The target is the ribosomal processing cysteine protease Prp from Lachnospiraceae.

Target sequence: MMTKIKITNVPGYCHIRIEGHAGYGFANLLPEGNDIVCAAISVLGQTAAQCIMDMSEAGKVGIKEMTIKDALIDIKAIPKQIHKSELDIMVKTIKTGYELLAKAHPAYISLGWET

Starting minibinder sequence: DFDLEFAIAFAASDDGGGFDPASTASNLFPYANALATLAEREAKKGKKKEAEKFKKNAKELVKYLEKNRKEYSPYEEPSTVKENEAILKRVKAQ

Modelled complex:
């Protein structure tokens, strides 16, 4: 099983989608709570969601849609242009985190960037 | 569409929550262009329903921008006026 991370970050629109279970703990016969790949995916995804919620509360982005549930984070947001650089830095940081994780565990993580 | 109405209201507000015609132009033109781009990308992938949703939203946003042109055009950044006109034409041609 593989987690799919798609990020579209174009001028005027941002869509972050993290979908599925990595299955690392199951495939490696690890006890429940020891799936280190799923844990890393979850922290990065929840961090991205929290940063967008914080920016939204500050009036910097508009959240069109936000779904956070088991095995799915799906966020669609519109930045104000005067604050776009803050969103871009956050997105770049999250992408870097997922790229490091995909390099370490390529069988469990699929990345798709659109800019 | 409720999502589009929210996007317009958010984009047209300043940081203090009041209506700002400069914010309208500076935020909504990049959004319209993004929707047009995503419509083309989804169509190229064969995802017709997704492409049509982006296209519909782009066209509705352009209707709003043309309806409100007198309000924001005095506040458009001069360096962006040609690009903004190209965005209107691009969306209408889709």
């Amino acid at each position: 099983m593989m987690t799919k991370i798609k990020i579209t970050n174009v001028p005027g629109y941002c869509h972050i989608r993290i979908e599925g279970h990595a299955g690392y703990g199951f495939a490696n016969l690890l006890p429940e709570g020891n799936d280190i790949v799923c844990a890393a995916i979850s922290v990065l995804g929840q961090t991205a969601a929290q940063c967008i919620m914080d920016m939204s509360e500050a009036g910097k982005v508009g959240i069109k849609e936000m779904t956070i549930k088991d095995a799915l984070i799906d966020i669609k947001a519109i930045p104000k242009q005067i604050h776009k650089s803050e969103l871009d830095i956050m997105v770049k940081t999250i992408k870097t985190g997922y790229e490091l994780l995909a390099k370490a565990h390529p069988a469990y993580i699929s990345l798709g960037w659109e800019t | 569409d409720f999502d589009l109405e929210f996007a317009i209201a958010f984009a047209a507000s300043d940081d203090g929550g009041g209506f700002d015609p400069a914010s309208t132009a500076s935020n909504l033109f990049p959004y319209a262009n993004a929707l047009a781009t995503l419509a083309e990308r989804e169509a190229k992938k064969g995802k017709k329903k997704e492409a049509e949703k982006f296209k519909k939203n782009a066209k509705e946003l352009v209707k709003y921008l043309e309806k409100n042109r007198k309000e924001y055009s005095p506040y458009e950044e001069p360096s962006t006026v040609k690009e903004n006109e190209a965005i209107l034409k691009r969306v209408k041609a889709q």

None of these binders has been made or assayed, so every structure and outcome is a computed prediction.

## Step 1: Position 69

What does leucine in place of Arg69, in the binder's third helix, do?

Prediction: The variant ranks higher than the start and becomes the parent sequence. Neither side chain keeps contact with the target, so there is no direct explanation. Elsewhere, binder Phe6 gains packing against target Ile63, Lys64 and Ile78, while binder Phe10, Asp14 and Pro30 lose contacts with target Gly59, Lys80 and Gln81, respectively.

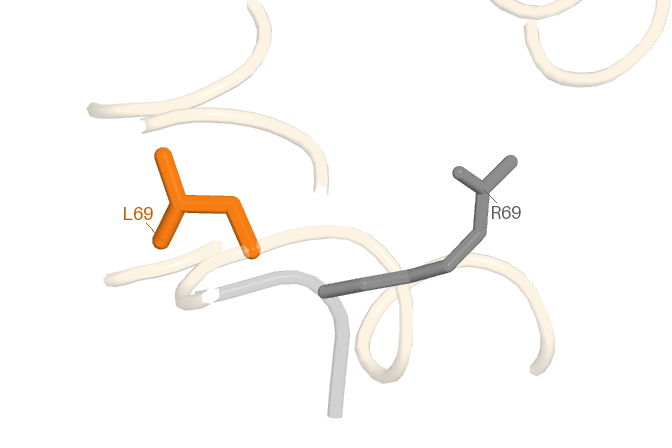
Leucine in place of Arg69, with the old side chain gray and the new one orange; target residues, blue in close-ups, are too distant to appear here. Dashes in these pictures mark polar contacts in a single prediction; some don't hold up in repeat predictions, and the text doesn't count them.

## Step 2: Positions 10 and 41

How does the binder fare with leucine in place of both Phe10, in its first helix, and Arg41, in its second?

Prediction: It scores far below the parent sequence, and both mutations are dropped. Leu10 keeps the ring's contacts with target Gly62, Ile78 and Lys80 but misses Val61. Leu41 gives up arginine's salt bridge to target Glu114 and hydrogen bond to the Thr115 backbone. Either mutation could be responsible.

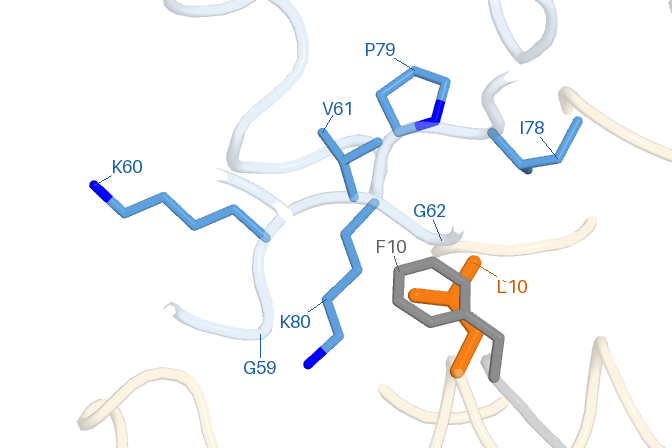
Leucine in place of Phe10, beside target Val61, Gly62, Ile78 and Lys80.

## Step 3: Position 31

What follows from alanine in place of Tyr31, in the binder's second helix?

Prediction: A much weaker binder is expected, so tyrosine stays. Its ring lies against target Tyr13 and Ile78, and with alanine the binder has no reliable placement. A methyl group is probably too small to cover this hydrophobic surface.

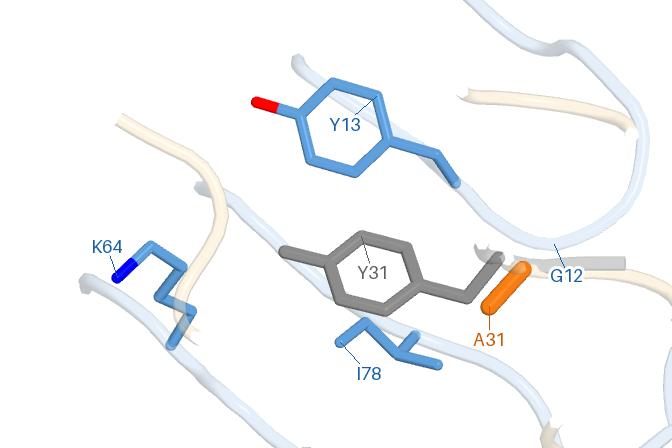
Alanine in place of Tyr31, with target Gly12, Tyr13, Lys64 and Ile78.

## Step 4: Positions 3 and 10

What if the binder carries proline in place of Asp3 and histidine in place of Phe10?

Prediction: Predicted affinity is far lower, and neither mutation is kept. In the parent sequence, Asp3 reaches from the opening loop to form a salt bridge with target Lys64, while Phe10 covers target Val61, Gly62, Ile78 and Lys80. The variant's binding position is uncertain. Losing the charge, introducing a more polar ring, or both may be the cause.

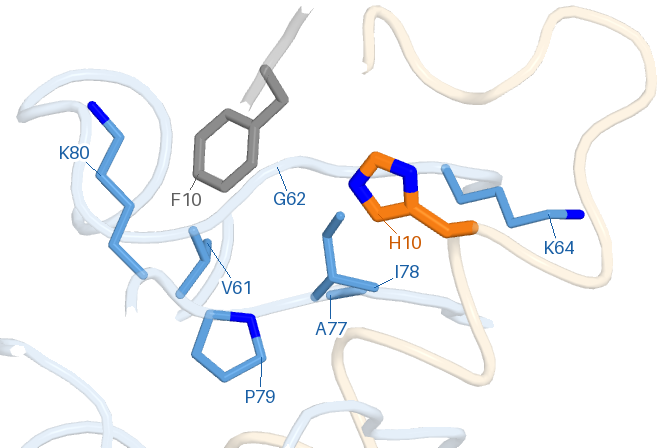
Histidine in place of Phe10, overlaid on the earlier pose near target Val61, Gly62, Ile78 and Lys80.

## Step 5: Positions 3 and 6

How does the binder respond to glutamate in place of Asp3 and histidine in place of Phe6?

Prediction: It ranks far lower, leaving the parent sequence unchanged. Phe6, in the first helix, rests on target Gly62, Ile63, Lys64 and Ile78, but the variant cannot be placed with confidence. Glutamate lengthens the acidic partner of target Lys64, and histidine offers less hydrophobic surface than phenylalanine. Their effects cannot be separated here.

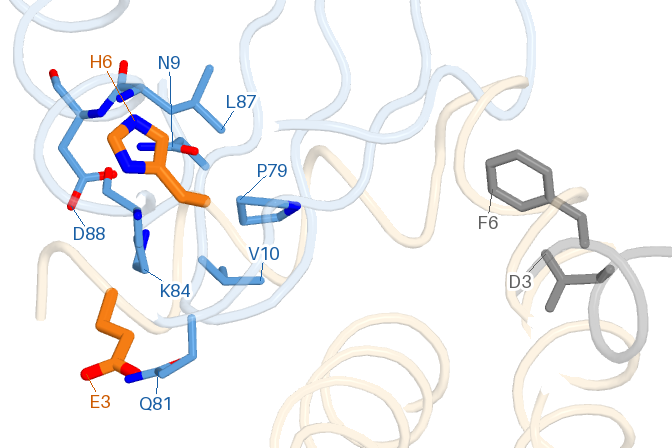
Histidine in place of Phe6 and glutamate in place of Asp3, overlaid on the earlier pose, with target Val10, Pro79, Gln81 and Lys84 among the residues drawn.

## Step 6: Positions 30 and 41

What comes of phenylalanine in place of Pro30 and histidine in place of Arg41, both in the binder's second helix?

Prediction: This variant is expected to be a stronger binder and becomes the parent sequence. Proline only grazes target Pro11, Gly12 and Gln81, whereas phenylalanine settles against them and reaches Lys84. His41 loses the salt bridge to target Glu114, but keeps the hydrogen bond to the Thr115 backbone and adds packing there. Binder Tyr31 also trades target Tyr13 for Gly12. Better filling at position 30 plausibly helps, though neither mutation is tested alone.

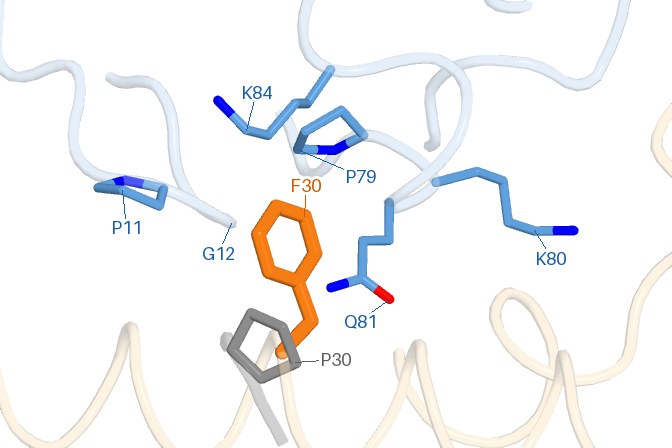
Phenylalanine in place of Pro30, beside target Pro11, Gly12, Gln81 and Lys84.

## Step 7: Position 38

What is the effect of phenylalanine in place of Leu38, in the binder's second helix?

Prediction: The design scores far below the parent sequence, so leucine remains. Both side chains meet target Val10 and Tyr13, but with phenylalanine, binder Thr37 leaves target Val10 and binder His41 loses its hydrogen bond to target Thr115. The bulkier ring may prop this part of the helix away from the surface.

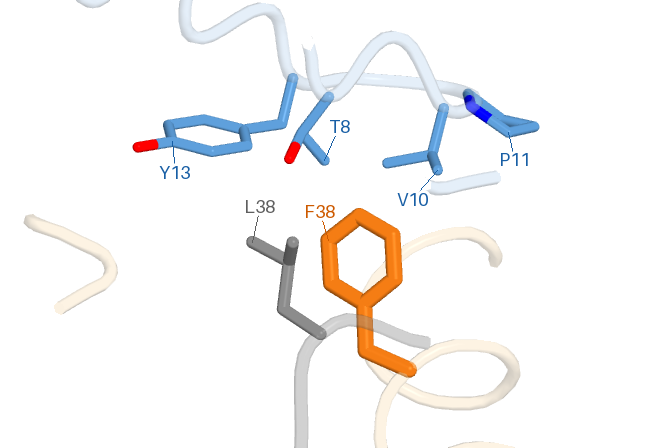
Phenylalanine in place of Leu38, with target Thr8, Val10, Pro11 and Tyr13.

## Step 8: Position 1

What happens with serine in place of Asp1, the binder's first residue?

Prediction: Predicted affinity is essentially unchanged, and the mutation is not adopted. Aspartate only brushes target Lys64, and serine makes no lasting contact. Some contacts rearrange around binder Phe10, but the terminal side chain appears to contribute little.

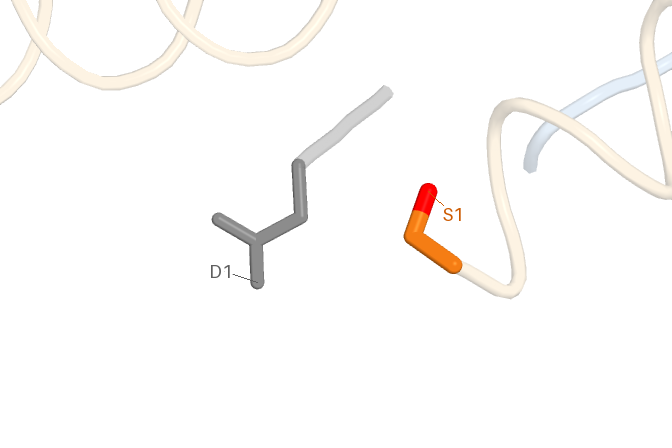
Serine in place of Asp1, with the old binder overlaid on the new pose and no target residue near enough to draw.

## Step 9: Positions 15 and 27

Where does a binder with tyrosine in place of Asp15 and aspartate in place of Asn27 stand?

Prediction: It ranks about level with the parent sequence, which is retained. In the loop after the first helix, Tyr15 loses aspartate's contact with target His83. Asp27, in the second helix, is modelled much like asparagine, against target Lys80 and the Gln81 backbone. A new hydrogen bond from binder Ser26 to target Gln81 may offset one lost between binder Ser13 and target Lys80.

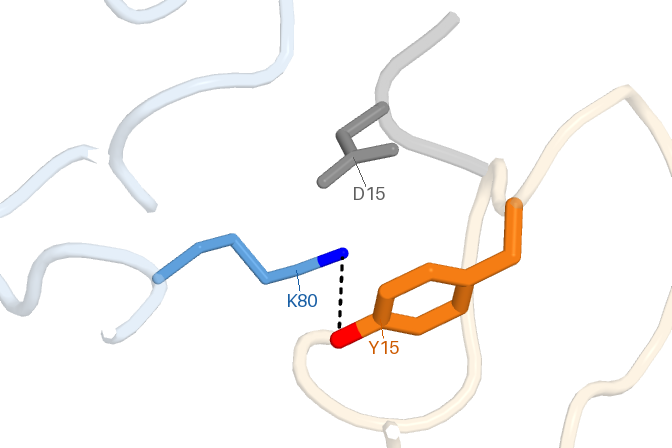
Tyrosine in place of Asp15 near target Lys80, with the old binder overlaid on the new pose.

## Step 10: Position 15

What does glutamine in place of Asp15 do as the binder's only mutation?

Prediction: The variant scores about the same and is not carried forward. Like tyrosine, glutamine gives up target His83 without finding a steady partner, suggesting that this loop contact is dispensable.

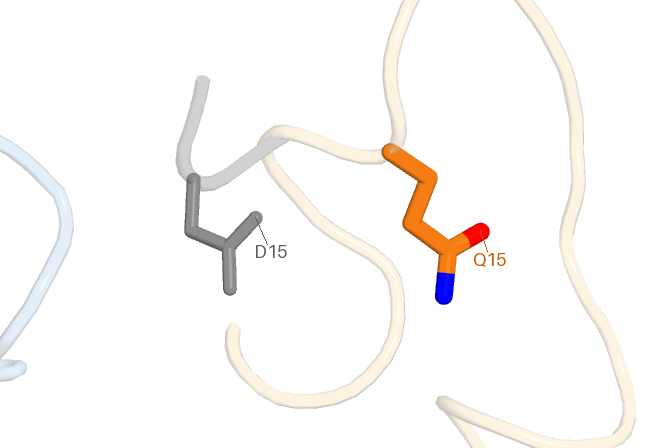
Glutamine in place of Asp15, with the old binder overlaid on the new pose and no target residue within drawing range.

## Step 11: Position 3

How does arginine in place of Asp3, in the opening loop, affect the binder?

Prediction: It is expected to be a far weaker binder, so aspartate is kept. Asp3 lies against target Lys64, whereas arginine holds no contact and the binder shifts on the target. Repulsion between arginine and that lysine, both positively charged, is a reasonable explanation.

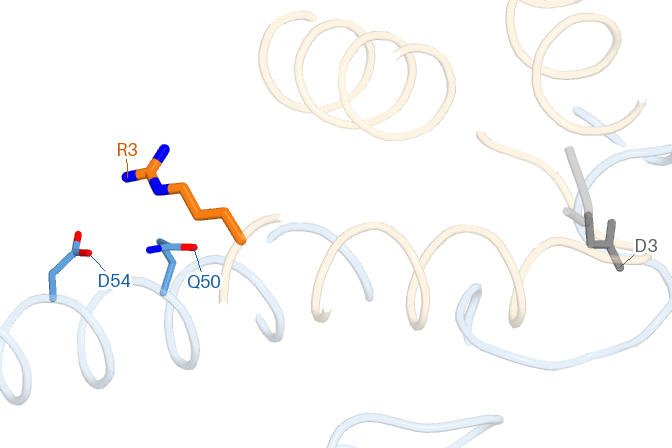
Arginine in place of Asp3, with target Gln50 and Asp54 and the old binder overlaid on the new pose.

## Step 12: Position 34

What about phenylalanine in place of Ala34, in the binder's second helix?

Prediction: This design ranks far lower and is set aside. Alanine sits against target Gly12, and the ring extends to Val10 and Tyr13 as well. However, binder Phe10 loses its backbone hydrogen bond to target Lys80, and binder Tyr31 and Thr37 lose packing on target Pro79 and Val10, respectively. The added bulk seems to disturb an already close fit.

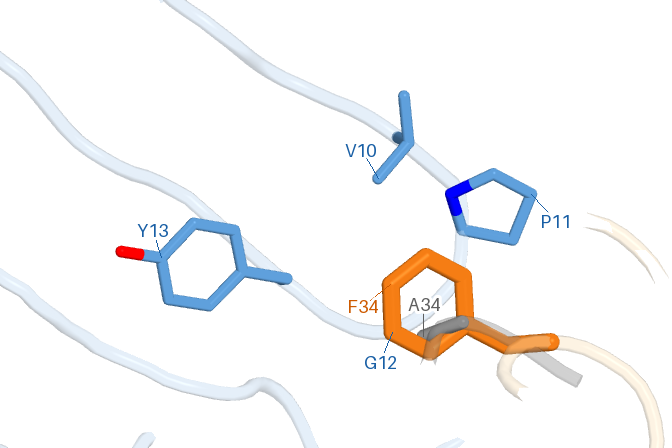
Phenylalanine in place of Ala34, beside target Val10, Pro11, Gly12 and Tyr13.

## Step 13: Position 10

How does tryptophan in place of Phe10 suit the binder's first helix?

Prediction: Predicted affinity is lower, and phenylalanine stays. Tryptophan adds contact with target Pro79 and a hydrogen bond to the Ile78 backbone, but loses Gly59 and the backbone hydrogen bond to Lys80. Binder Asp3 and Tyr31 also lose contacts, so accommodating the larger ring may cost more than it returns.

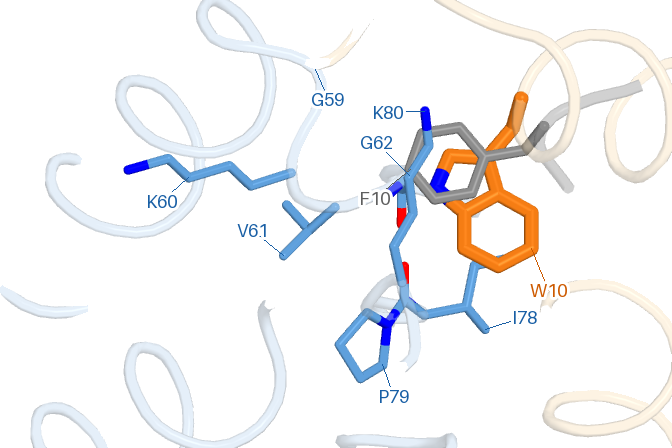
Tryptophan in place of Phe10, with target Gly59 through Gly62 and Ile78 through Lys80.

## Step 14: Position 6

What results from lysine in place of Phe6, in the binder's first helix?

Prediction: The variant scores far below the parent sequence and is discarded. Phenylalanine covers target Gly62, Ile63, Lys64 and Ile78, while lysine yields no dependable binding arrangement. As with histidine earlier, a polar side chain probably suits this patch poorly, and target Lys64 may also repel the new charge.

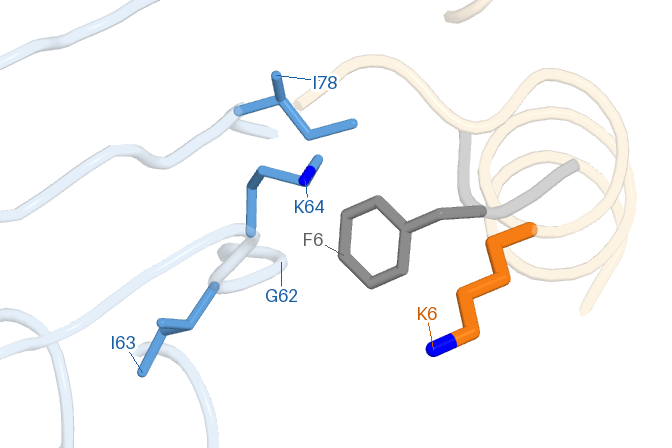
Lysine in place of Phe6, overlaid on the earlier pose beside target Gly62, Ile63, Lys64 and Ile78.

## Step 15: Position 30

What does asparagine in place of Phe30 mean for the binder?

Prediction: Predicted affinity is much lower, so the parent sequence stands. Asparagine forms a hydrogen bond to target Gln81 but forfeits the ring's packing across Pro11, Gly12, Gln81 and Lys84. Binder Leu38 also parts from target Val10. Broad coverage appears to matter more here than the polar bond.

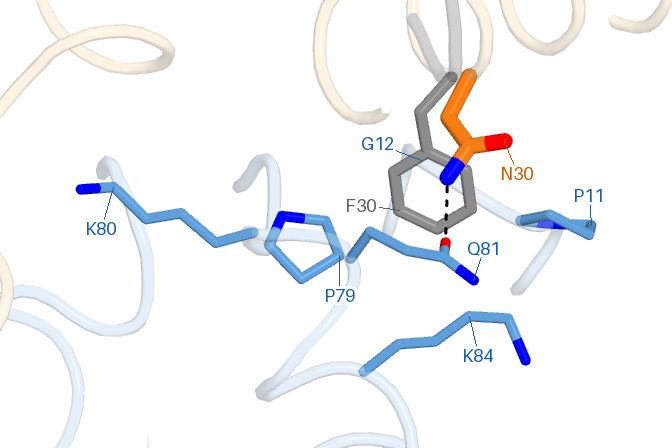
Asparagine in place of Phe30, with target Pro11, Gly12, Gln81 and Lys84.

## Step 16: Position 10

How does the binder do with leucine in place of Phe10 and no accompanying mutation?

Prediction: It ranks lower, and the mutation is dropped. Leucine still meets target Val61, Gly62 and Ile78, but loses Gly59 and both the packing and the backbone hydrogen bond at Lys80. Together with the tryptophan result, this suggests that size and shape matter here as well as hydrophobicity.

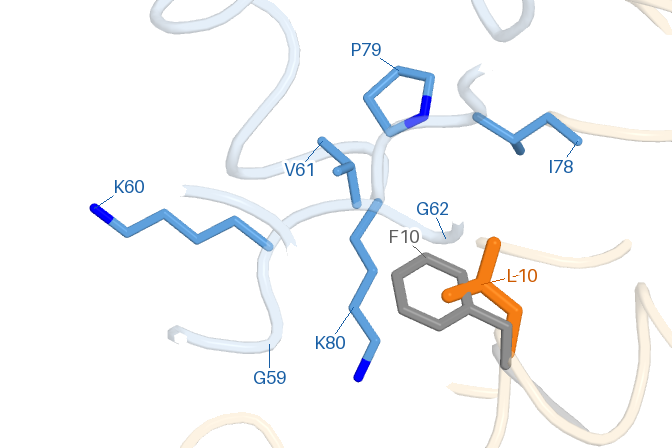
Leucine in place of Phe10, beside target Gly59 through Gly62 and Ile78 through Lys80.

## What does this target want from a binder?

The best design is that of step 6, with leucine in place of Arg69, phenylalanine in place of Pro30 and histidine in place of Arg41. It ranks far higher than the start, and its interface is predicted with confidence.

Final sequence: DFDLEFAIAFAASDDGGGFDPASTASNLFFYANALATLAEHEAKKGKKKEAEKFKKNAKELVKYLEKNLKEYSPYEEPSTVKENEAILKRVKAQ

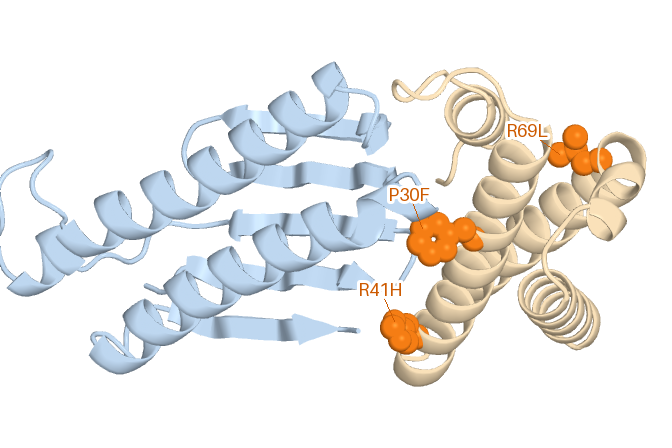
The final complex, with the target pale blue, the binder pale orange and side chains that differ from the start as orange spheres.

The predictions favor an interface carried by aromatic side chains on the binder's first two helices. Binder Phe6 covers target Gly62 through Lys64, binder Phe10 spans target Gly59, Val61, Gly62 and Lys80, and both join binder Tyr31 around target Ile78. Binder Phe30 extends the coverage to target Pro11, Gly12, Gln81 and Lys84. Polar replacements at binder positions 6 and 30 and removal of the ring at 31 are disfavored, and position 10 prefers phenylalanine to leucine or tryptophan.

Opposite target Val10, Gly12 and Tyr13, the predictions favor alanine at binder position 34 and leucine at 38 over a bulky phenylalanine. Near target Lys64, they favor aspartate over arginine at binder position 3, while positions 1 and 15 tolerate the changes tried. Overall, they favor rings where there is surface left to cover, smaller side chains where the helix already sits close, and no added positive charge beside target Lys64.